Shaping a minibinder for a Flavobacteriaceae thioredoxin

How does a small helical protein grip a surface where oily side chains lie among polar and charged ones? Covering leucine or methionine releases water favorably, while burying a polar group costs hydrogen bonds unless the binder replaces them. This site on a thiol-disulfide isomerase/thioredoxin from Flavobacteriaceae presents that mixture to an 81-residue minibinder.

Target sequence: MNTIIKAALENSMSYESYRTLMTHLAEHGETTGDEKSDTRINFTKLNNRRMKRWDKTLKVSEKAKKRLMTFETDVTWLVITESWCGDAAHVMPALNKIAEMNPKITMHIVIRDNNKELINMFLTDGNQAVPKLIMIDDESGTVLDTYGPRPSEATGYVNRFKAANGALTPQFKEDLQHWYNNDRGMTIVEDITEMLCRFQPSFCQ

Starting binder sequence: MSLEELRRRVRSTLEVLVSILAGPIKHKKDGREFKKAVENGEAEEFLEEFLARNNPNTFLGKYAQLTKEKLRALKREEARQ

Co-folded model of the target and the binder:
Amino acid sequence: MNTIIKAALENSMSYESYRTLMTHLAEHGETTGDEKSDTRINFTKLNNRRMKRWDKTLKVSEKAKKRLMTFETDVTWLVITESWCGDAAHVMPALNKIAEMNPKITMHIVIRDNNKELINMFLTDGNQAVPKLIMIDDESGTVLDTYGPRPSEATGYVNRFKAANGALTPQFKEDLQHWYNNDRGMTIVEDITEMLCRFQPSFCQ
Amino acid sequence: MSLEELRRRVRSTLEVLVSILAGPIKHKKDGREFKKAVENGEAEEFLEEFLARNNPNTFLGKYAQLTKEKLRALKREEARQ
């Protein structure tokens, strides 16, 4: 196993510990990351409400659950995040619901700004974008795939908007939140299903 | 900040650190020992020893330092009242 990945895992949180941290940060006006701005604090509060809602309401269909139970490889999901990241507030609860369906999938969470060498190994188009999932084979310690920061359809939506308008606007960022709310994690489940199919052909059957 | 609010913040910070230390295999013993130290009023002493033997620049190290500083601030405020 790569030494940077190993060190990150040794200092990681479970999803439950991360949710406990998020609740604390929101209640006390705090944030993760190097920058402790009011903007990031306010996004942390909003994201805690979003994650609390998804923890209660996000459902993986019975069909998807039965399929996920057939995945046979022991894997670690190392997720790089920040409390203020709006995409993470939607993506991480969905990833947790999927991991709960199969005990062979174990989720570990680390903070980007405390793991700068790690995020630099897993850039997205040259950027330190979060959330970033790194799927690791527990037996070999090798990286099998990565996922993020956004689900496939959200990435397409963002890219089309940038192509037409040059940059993201405050109104578009609100529209993206509505997209997540309407999708309800479905694209994330589909994307993860396709990722797992590449590694286990019987999973797709 | 009122003394009651400071106590609430310290309690919440301690709960977070207990939870975080319980996760990684490397720190499971530290998590159990820290929980006992909190219950016995020895949290600050534990954190001084923890920080002396662990990397202070990791998330855990920085959170442990923050927790220690909050404990010291609470003790100072309690002594004033």
């Amino acid at each position: 196993m790569n030494t940077i990945i190993k060190a990150a895992l040794e200092n990681s949180m479970s999803y439950e510990s991360y949710r406990t941290l998020m609740t604390h940060l929101a209640e006390h006006g705090e944030t993760t990351g190097d920058e402790k701005s009011d903007t990031r604090i306010n996004f942390t509060k909003l994201n805690n409400r979003r994650m609390k809602r998804w923890d209660k309401t996000l459902k993986v269909s019975e069909k998807a659950k039965k399929r996920l139970m057939t995945f046979e490889t022991d894997v670690t999901w190392l997720v790089i995040t920040e409390s203020w990241c709006g995409d993470a507030a939607h993506v991480m609860p969905a990833l947790n619901k999927i991991a709960e369906m199969n005990p062979k999938i174990t989720m570990h969470i680390v903070i980007r700004d405390n793991n700068k060498e790690l995020i630099n190994m897993f850039l997205t188009d040259g950027n330190q974008a979060v959330p970033k999932l790194i799927m690791i084979d527990d037996e070999s310690g090798t990286v099998l795939d990565t996922y993020g920061p956004r689900p496939s359809e959200a990435t397409g939506y963002v890219n089309r908007f940038k192509a037409a308008n040059g940059a993201l606007t405050p109104q578009f960022k609100e529209d993206l939140q509505h997209w997540y709310n309407n999708d309800r994690g479905m694209t994330i489940v589909e994307d993860i299903t396709e990722m797992l199919c590449r590694f286990q052909p019987s999973f797709c059957q | 900040m009122s003394l009651e609010e400071l106590r609430r913040r310290v309690r919440s910070t301690l709960e977070v650190l207990v939870s975080i230390l319980a996760g990684p295999i490397k720190h499971k013993k530290d998590g159990r020992e820290f929980k006992k130290a909190v219950e016995n009023g020895e949290a600050e002493e534990f954190l001084e020893e923890f920080l002396a033997r662990n990397n202070p620049n990791t998330f855990l190290g920085k959170y442990a330092q923050l927790t220690k500083e909050k404990l010291r601030a609470l003790k100072r405020e309690e002594a004033r009242q």

The binder's helix 1 lies against target S17, T20, L21, H24 and H28, its helix 4 reaches target N11, M13, L21, E30, I111 and N114, and a loop meets target E10. All structures and outcomes here come from computation, not measurement. Each variant is made from the current lead, initially the starting design, and compared with it.

1. Problem: What does S19N do in the binder's helix 1? Solution: The variant ranks far lower. Binder S19 hydrogen bonds to target S17 through both backbone and side chain, whereas the asparagine variant cannot be placed reliably on the target. The larger amide may not fit where the small hydroxyl does.

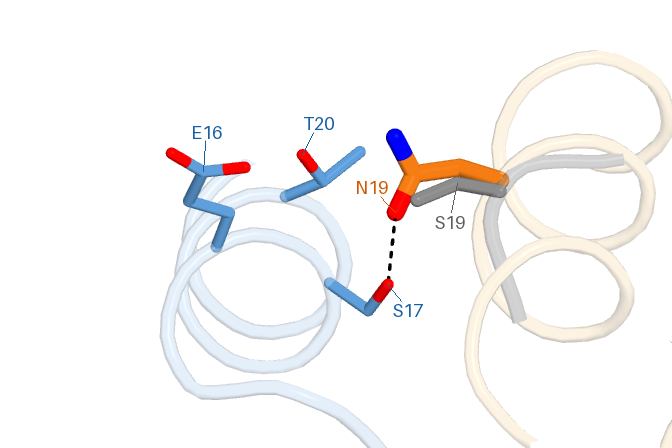
Binder S19N is shown with the old side chain gray, the new one orange, and target E16, S17 and T20 blue. Here and below, any dashes link polar atoms that lie close in one sampled model; the text goes by what most predictions agree on, which may be fewer bonds.

2. Problem: How does the binder fare with R9P, also in helix 1? Solution: It is inferior by the score. Arginine rests against target H28, hydrogen bonds to its backbone and forms a salt bridge with target E30. Proline keeps only the packing and, lacking a backbone NH, may also disturb the helix.

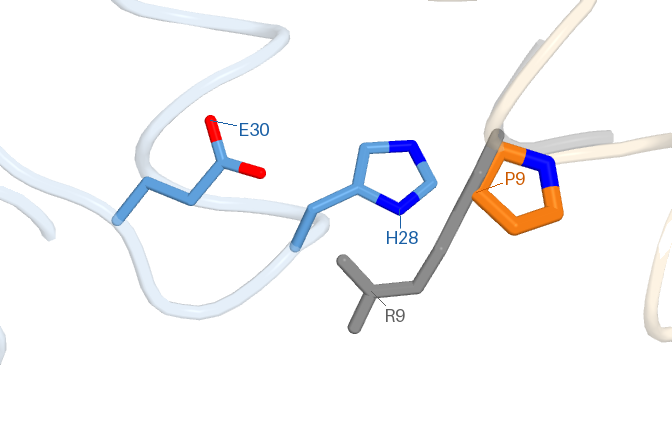
Binder R9P is shown beside target H28 and E30.

3. Problem: What happens with R9Q at the same binder position? Solution: The substitution is computed to be strongly unfavorable. Arginine's contacts with target H28 and E30 give way to an uncertain binding arrangement. Glutamine perhaps offers too little nonpolar surface to make up for the lost reach and charge.

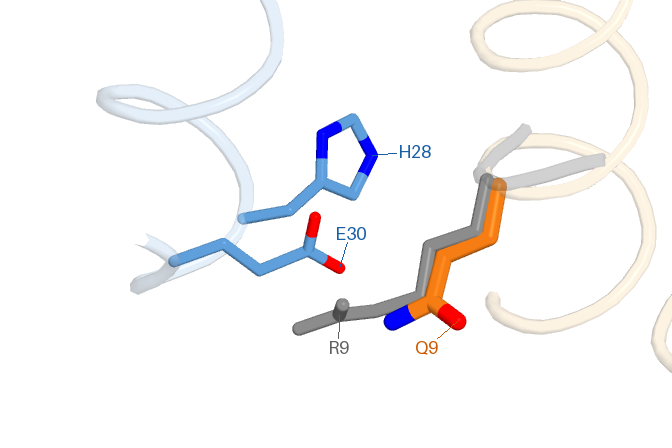
Binder R9Q appears with target H28 and E30.

4. Problem: What is the effect of L60I in the binder's helix 4? Solution: The variant ranks higher and becomes the current lead. Both isomers pack against target N11, so the contacts do not explain the gain. Branching closer to the backbone may subtly adjust the fit.

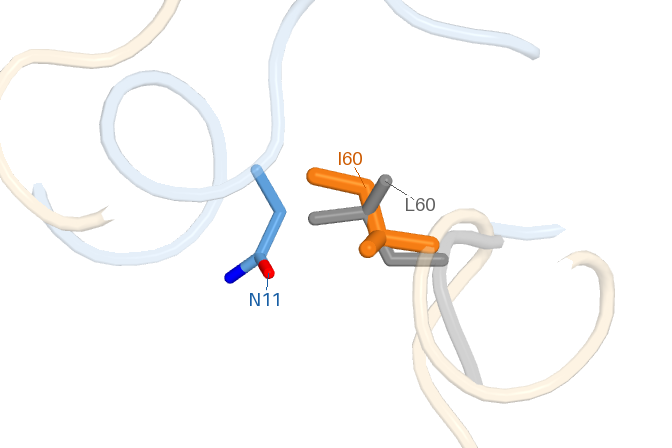
Binder L60I is shown next to target N11.

5. Problem: How does the charge reversal K62E, in the binder's helix 4, compare? Solution: It is far inferior by the score. Lysine only grazes target N114, while glutamate hydrogen bonds to it. That added bond cannot account for the decline, which may instead reflect a less suitable local charge balance.

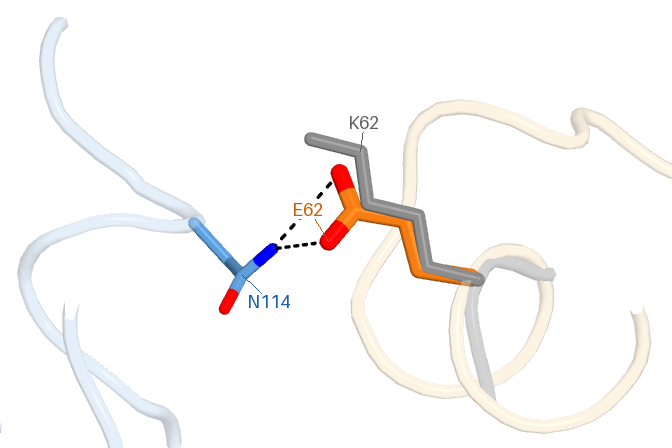
Binder K62E appears beside target N114.

6. Problem: What follows from R9L in the binder's helix 1? Solution: This variant ranks far higher and is the new current lead. In the L60I design, arginine only packs against target H28, without its earlier polar contacts. Leucine keeps that packing, while binder S12 gains contact with target H28 and binder Y63 with target L21. Leucine plausibly suits the histidine ring because it is nonpolar, unlike glutamine, and comfortable in a helix, unlike proline.

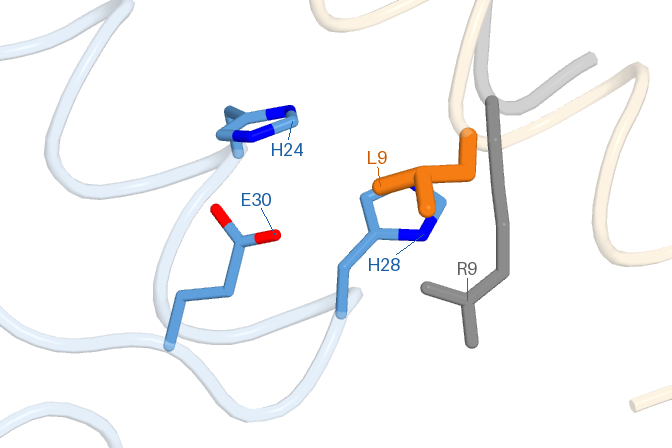
Binder R9L is shown with target H24, H28 and E30.

7. Problem: Where does V16L, in the binder's helix 1, rank? Solution: It ranks far lower. Valine nestles among target T20, L21 and H24. With leucine, the binder is modelled in a different position, where this residue meets target I5, M121, F122 and V143. The shift suggests that the original niche has no room for an extra carbon.

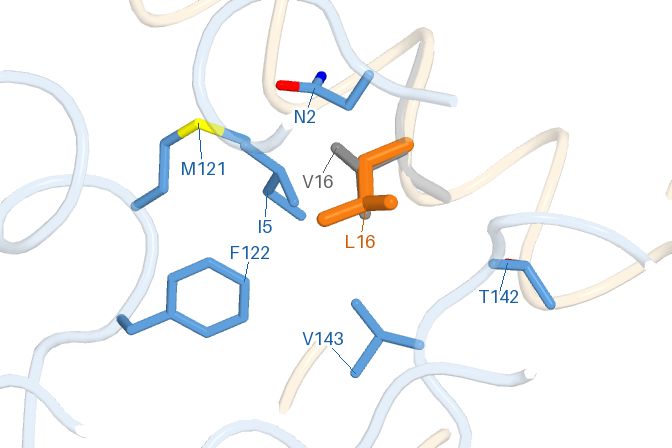
Binder V16L is shown near target I5, M121, F122 and V143, with the old binder laid onto the new pose.

8. Problem: What does S12E do one turn away in that binder helix? Solution: The change is computed to be highly unfavorable. Serine hydrogen bonds to target H24 and lies against H28. The glutamate variant docks differently, with the new residue bonding to target N2 and touching I4 and M121. A long, charged side chain probably fits poorly beside the two histidines.

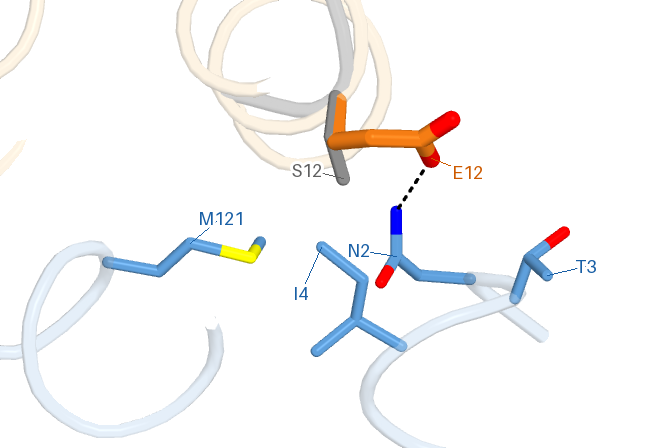
Binder S12E appears near target N2, I4 and M121, with the old binder superimposed on the new pose.

9. Problem: How do E15Q in the binder's helix 1 and K70R in its helix 4 fare together? Solution: The pair is superior by the score, and both substitutions enter the current lead. Neither residue at binder position 15 has a lasting target contact, and arginine keeps lysine's salt bridge with target E30. Arginine's broader charged group or the removal of a negative charge might help, but neither substitution can be credited alone.

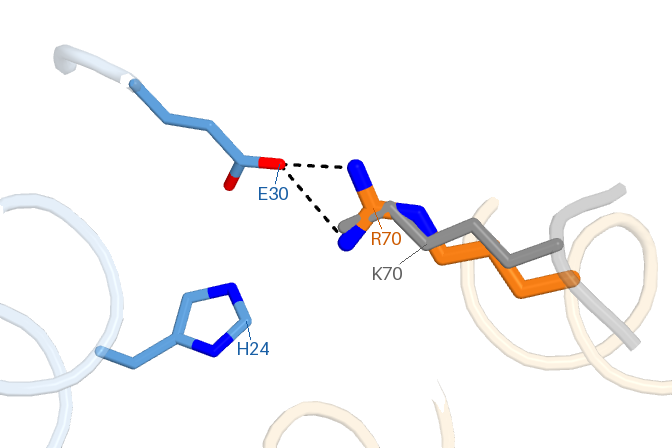
Binder K70R is shown with target H24 and E30.

10. Problem: What comes of Y63F in the binder's helix 4? Solution: The variant ranks about level, and the current lead keeps tyrosine. Binder Y63 packs against target L21 and hydrogen bonds to H24, whereas phenylalanine only brushes both. The hydroxyl's bond apparently adds little overall, perhaps because it replaces bonds to water.

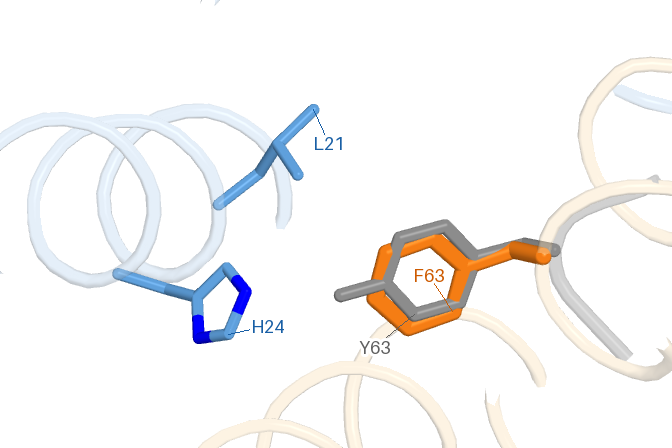
Binder Y63F appears beside target L21 and H24.

11. Problem: How does S19P in helix 1 affect the binder? Solution: The variant ranks lower. Serine's hydrogen bonds to target S17 are replaced by a glancing touch. Together with the asparagine result, this suggests a preference for a small hydrogen-bonding residue, although proline may also strain the helix.

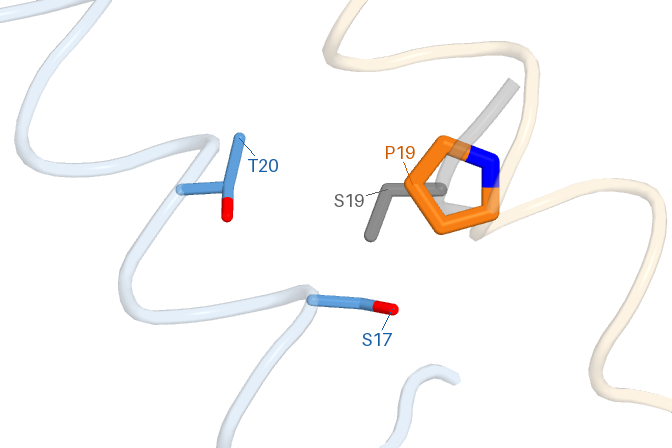
Binder S19P is shown near target S17 and T20.

12. Problem: What happens when the binder takes both L9T in helix 1 and F59H in helix 4? Solution: The combination is far inferior by the score. In the current lead, binder L9 covers target H28, and binder F59 sits against target M13, I111 and N114. The variant has no dependable placement. Both substitutions make a nonpolar contact residue more polar, and either or both could be responsible.

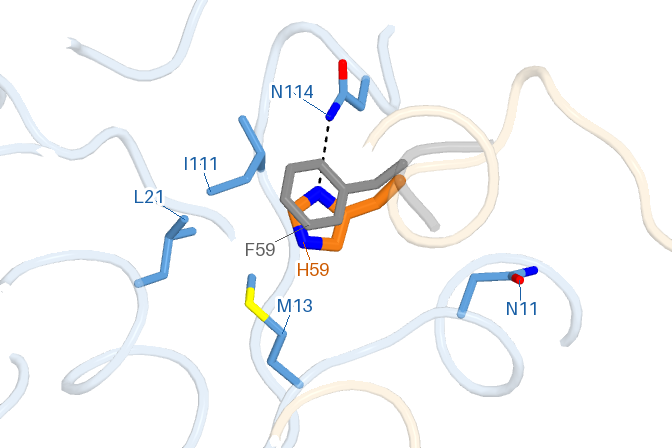
Binder F59H appears among target N11, M13, L21, I111 and N114.

13. Problem: What is the result of T58S, in the binder loop before helix 4? Solution: It is computed to be roughly neutral and is not carried forward. Both residues touch target N11 and hydrogen bond to it, so threonine's extra methyl group seems dispensable.

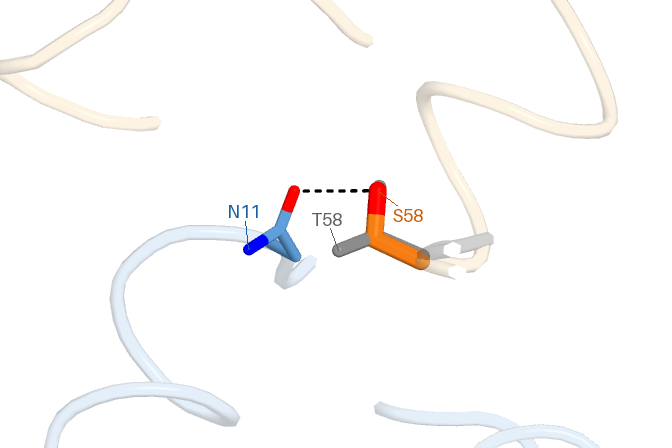
Binder T58S is shown beside target N11.

14. Problem: How does V16A in the binder's helix 1 compare? Solution: It ranks far lower. Alanine retains contact with target H24 but loses T20 and L21, although binder S19 now touches target T20. Alanine likely underfills the space that leucine seems to crowd, which points to a narrow size preference.

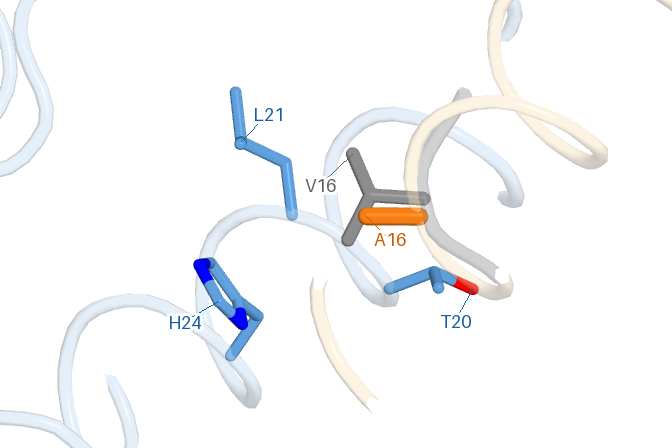
Binder V16A appears with target T20, L21 and H24.

15. Problem: What does P24G do in the binder loop after helix 1? Solution: The substitution is computed to be favorable and joins the current lead. Proline rests on target E10, while glycine only skims target S12. Next door, however, binder I25 gains packing against target L9 and H108. A more flexible backbone may let that isoleucine settle onto the surface.

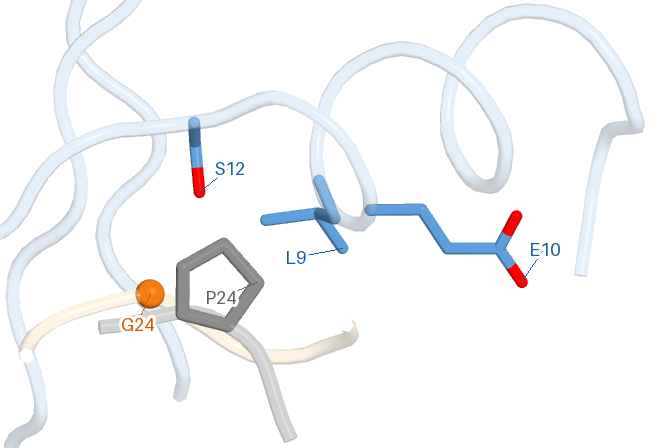
Binder P24G is shown near target L9, E10 and S12.

16. Problem: What is the effect of K28H in the binder's helix 2? Solution: The variant is about equal by the score, so the current lead stands. Neither lysine nor histidine stays in contact with the target, consistent with a position outside the interface.

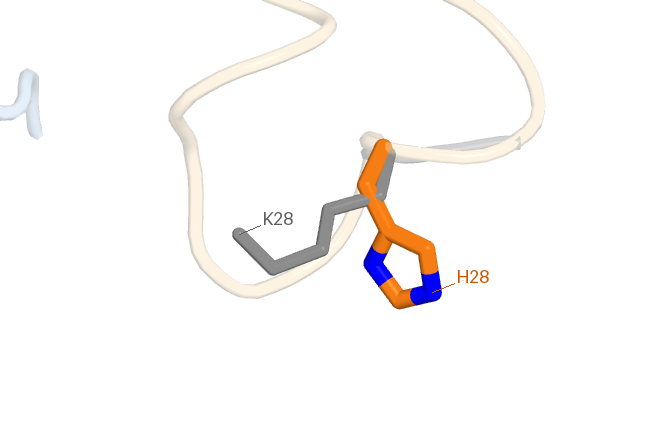
Binder K28H is shown with no target residue near enough to be drawn.

The best design overall carries R9L, E15Q, P24G, L60I and K70R. It ranks far higher than the start, and its interface is predicted with confidence.

Final binder sequence: MSLEELRRLVRSTLQVLVSILAGGIKHKKDGREFKKAVENGEAEEFLEEFLARNNPNTFIGKYAQLTKERLRALKREEARQ

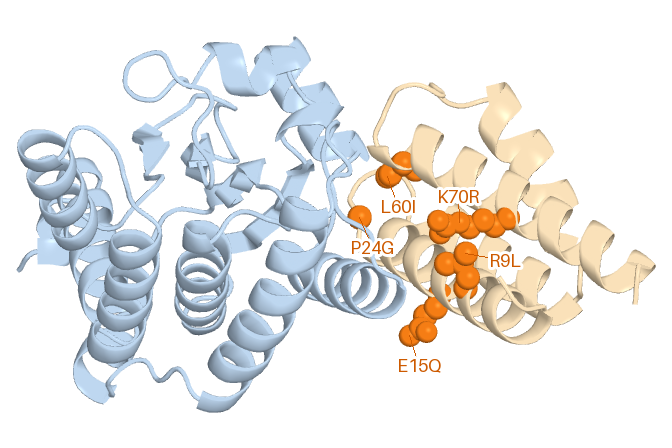
The whole final complex is shown with the target pale blue, the binder pale orange, and side chains that differ from the start as orange spheres.

Against this target, the predictions favor closely sized side chains along the binder's helix 1. Position 9 does best with leucine against target H28, and position 16 with valine among target T20, L21 and H24. Small serines at binder positions 12 and 19 supply hydrogen bonds to target H24 and S17, respectively.

On helix 4, the favored design places F59 against target M13, L21, I111 and N114, isoleucine at position 60 against target N11, and a positive side chain at position 70 opposite target E30, although positions 59 and 70 are varied only in paired substitutions. Binder position 63 accepts tyrosine or phenylalanine. In the binder's loops, position 58 accepts threonine or serine, and glycine is preferred at 24, with neighboring I25 reaching target L9 and H108.

The predictions disfavor proline at binder position 9 or 19, glutamine at 9, longer polar side chains at 12 or 19, growing or shrinking the valine at 16, and glutamate at 62. Overall, modelled binding here appears to depend more on a close fit than on adding hydrogen bonds.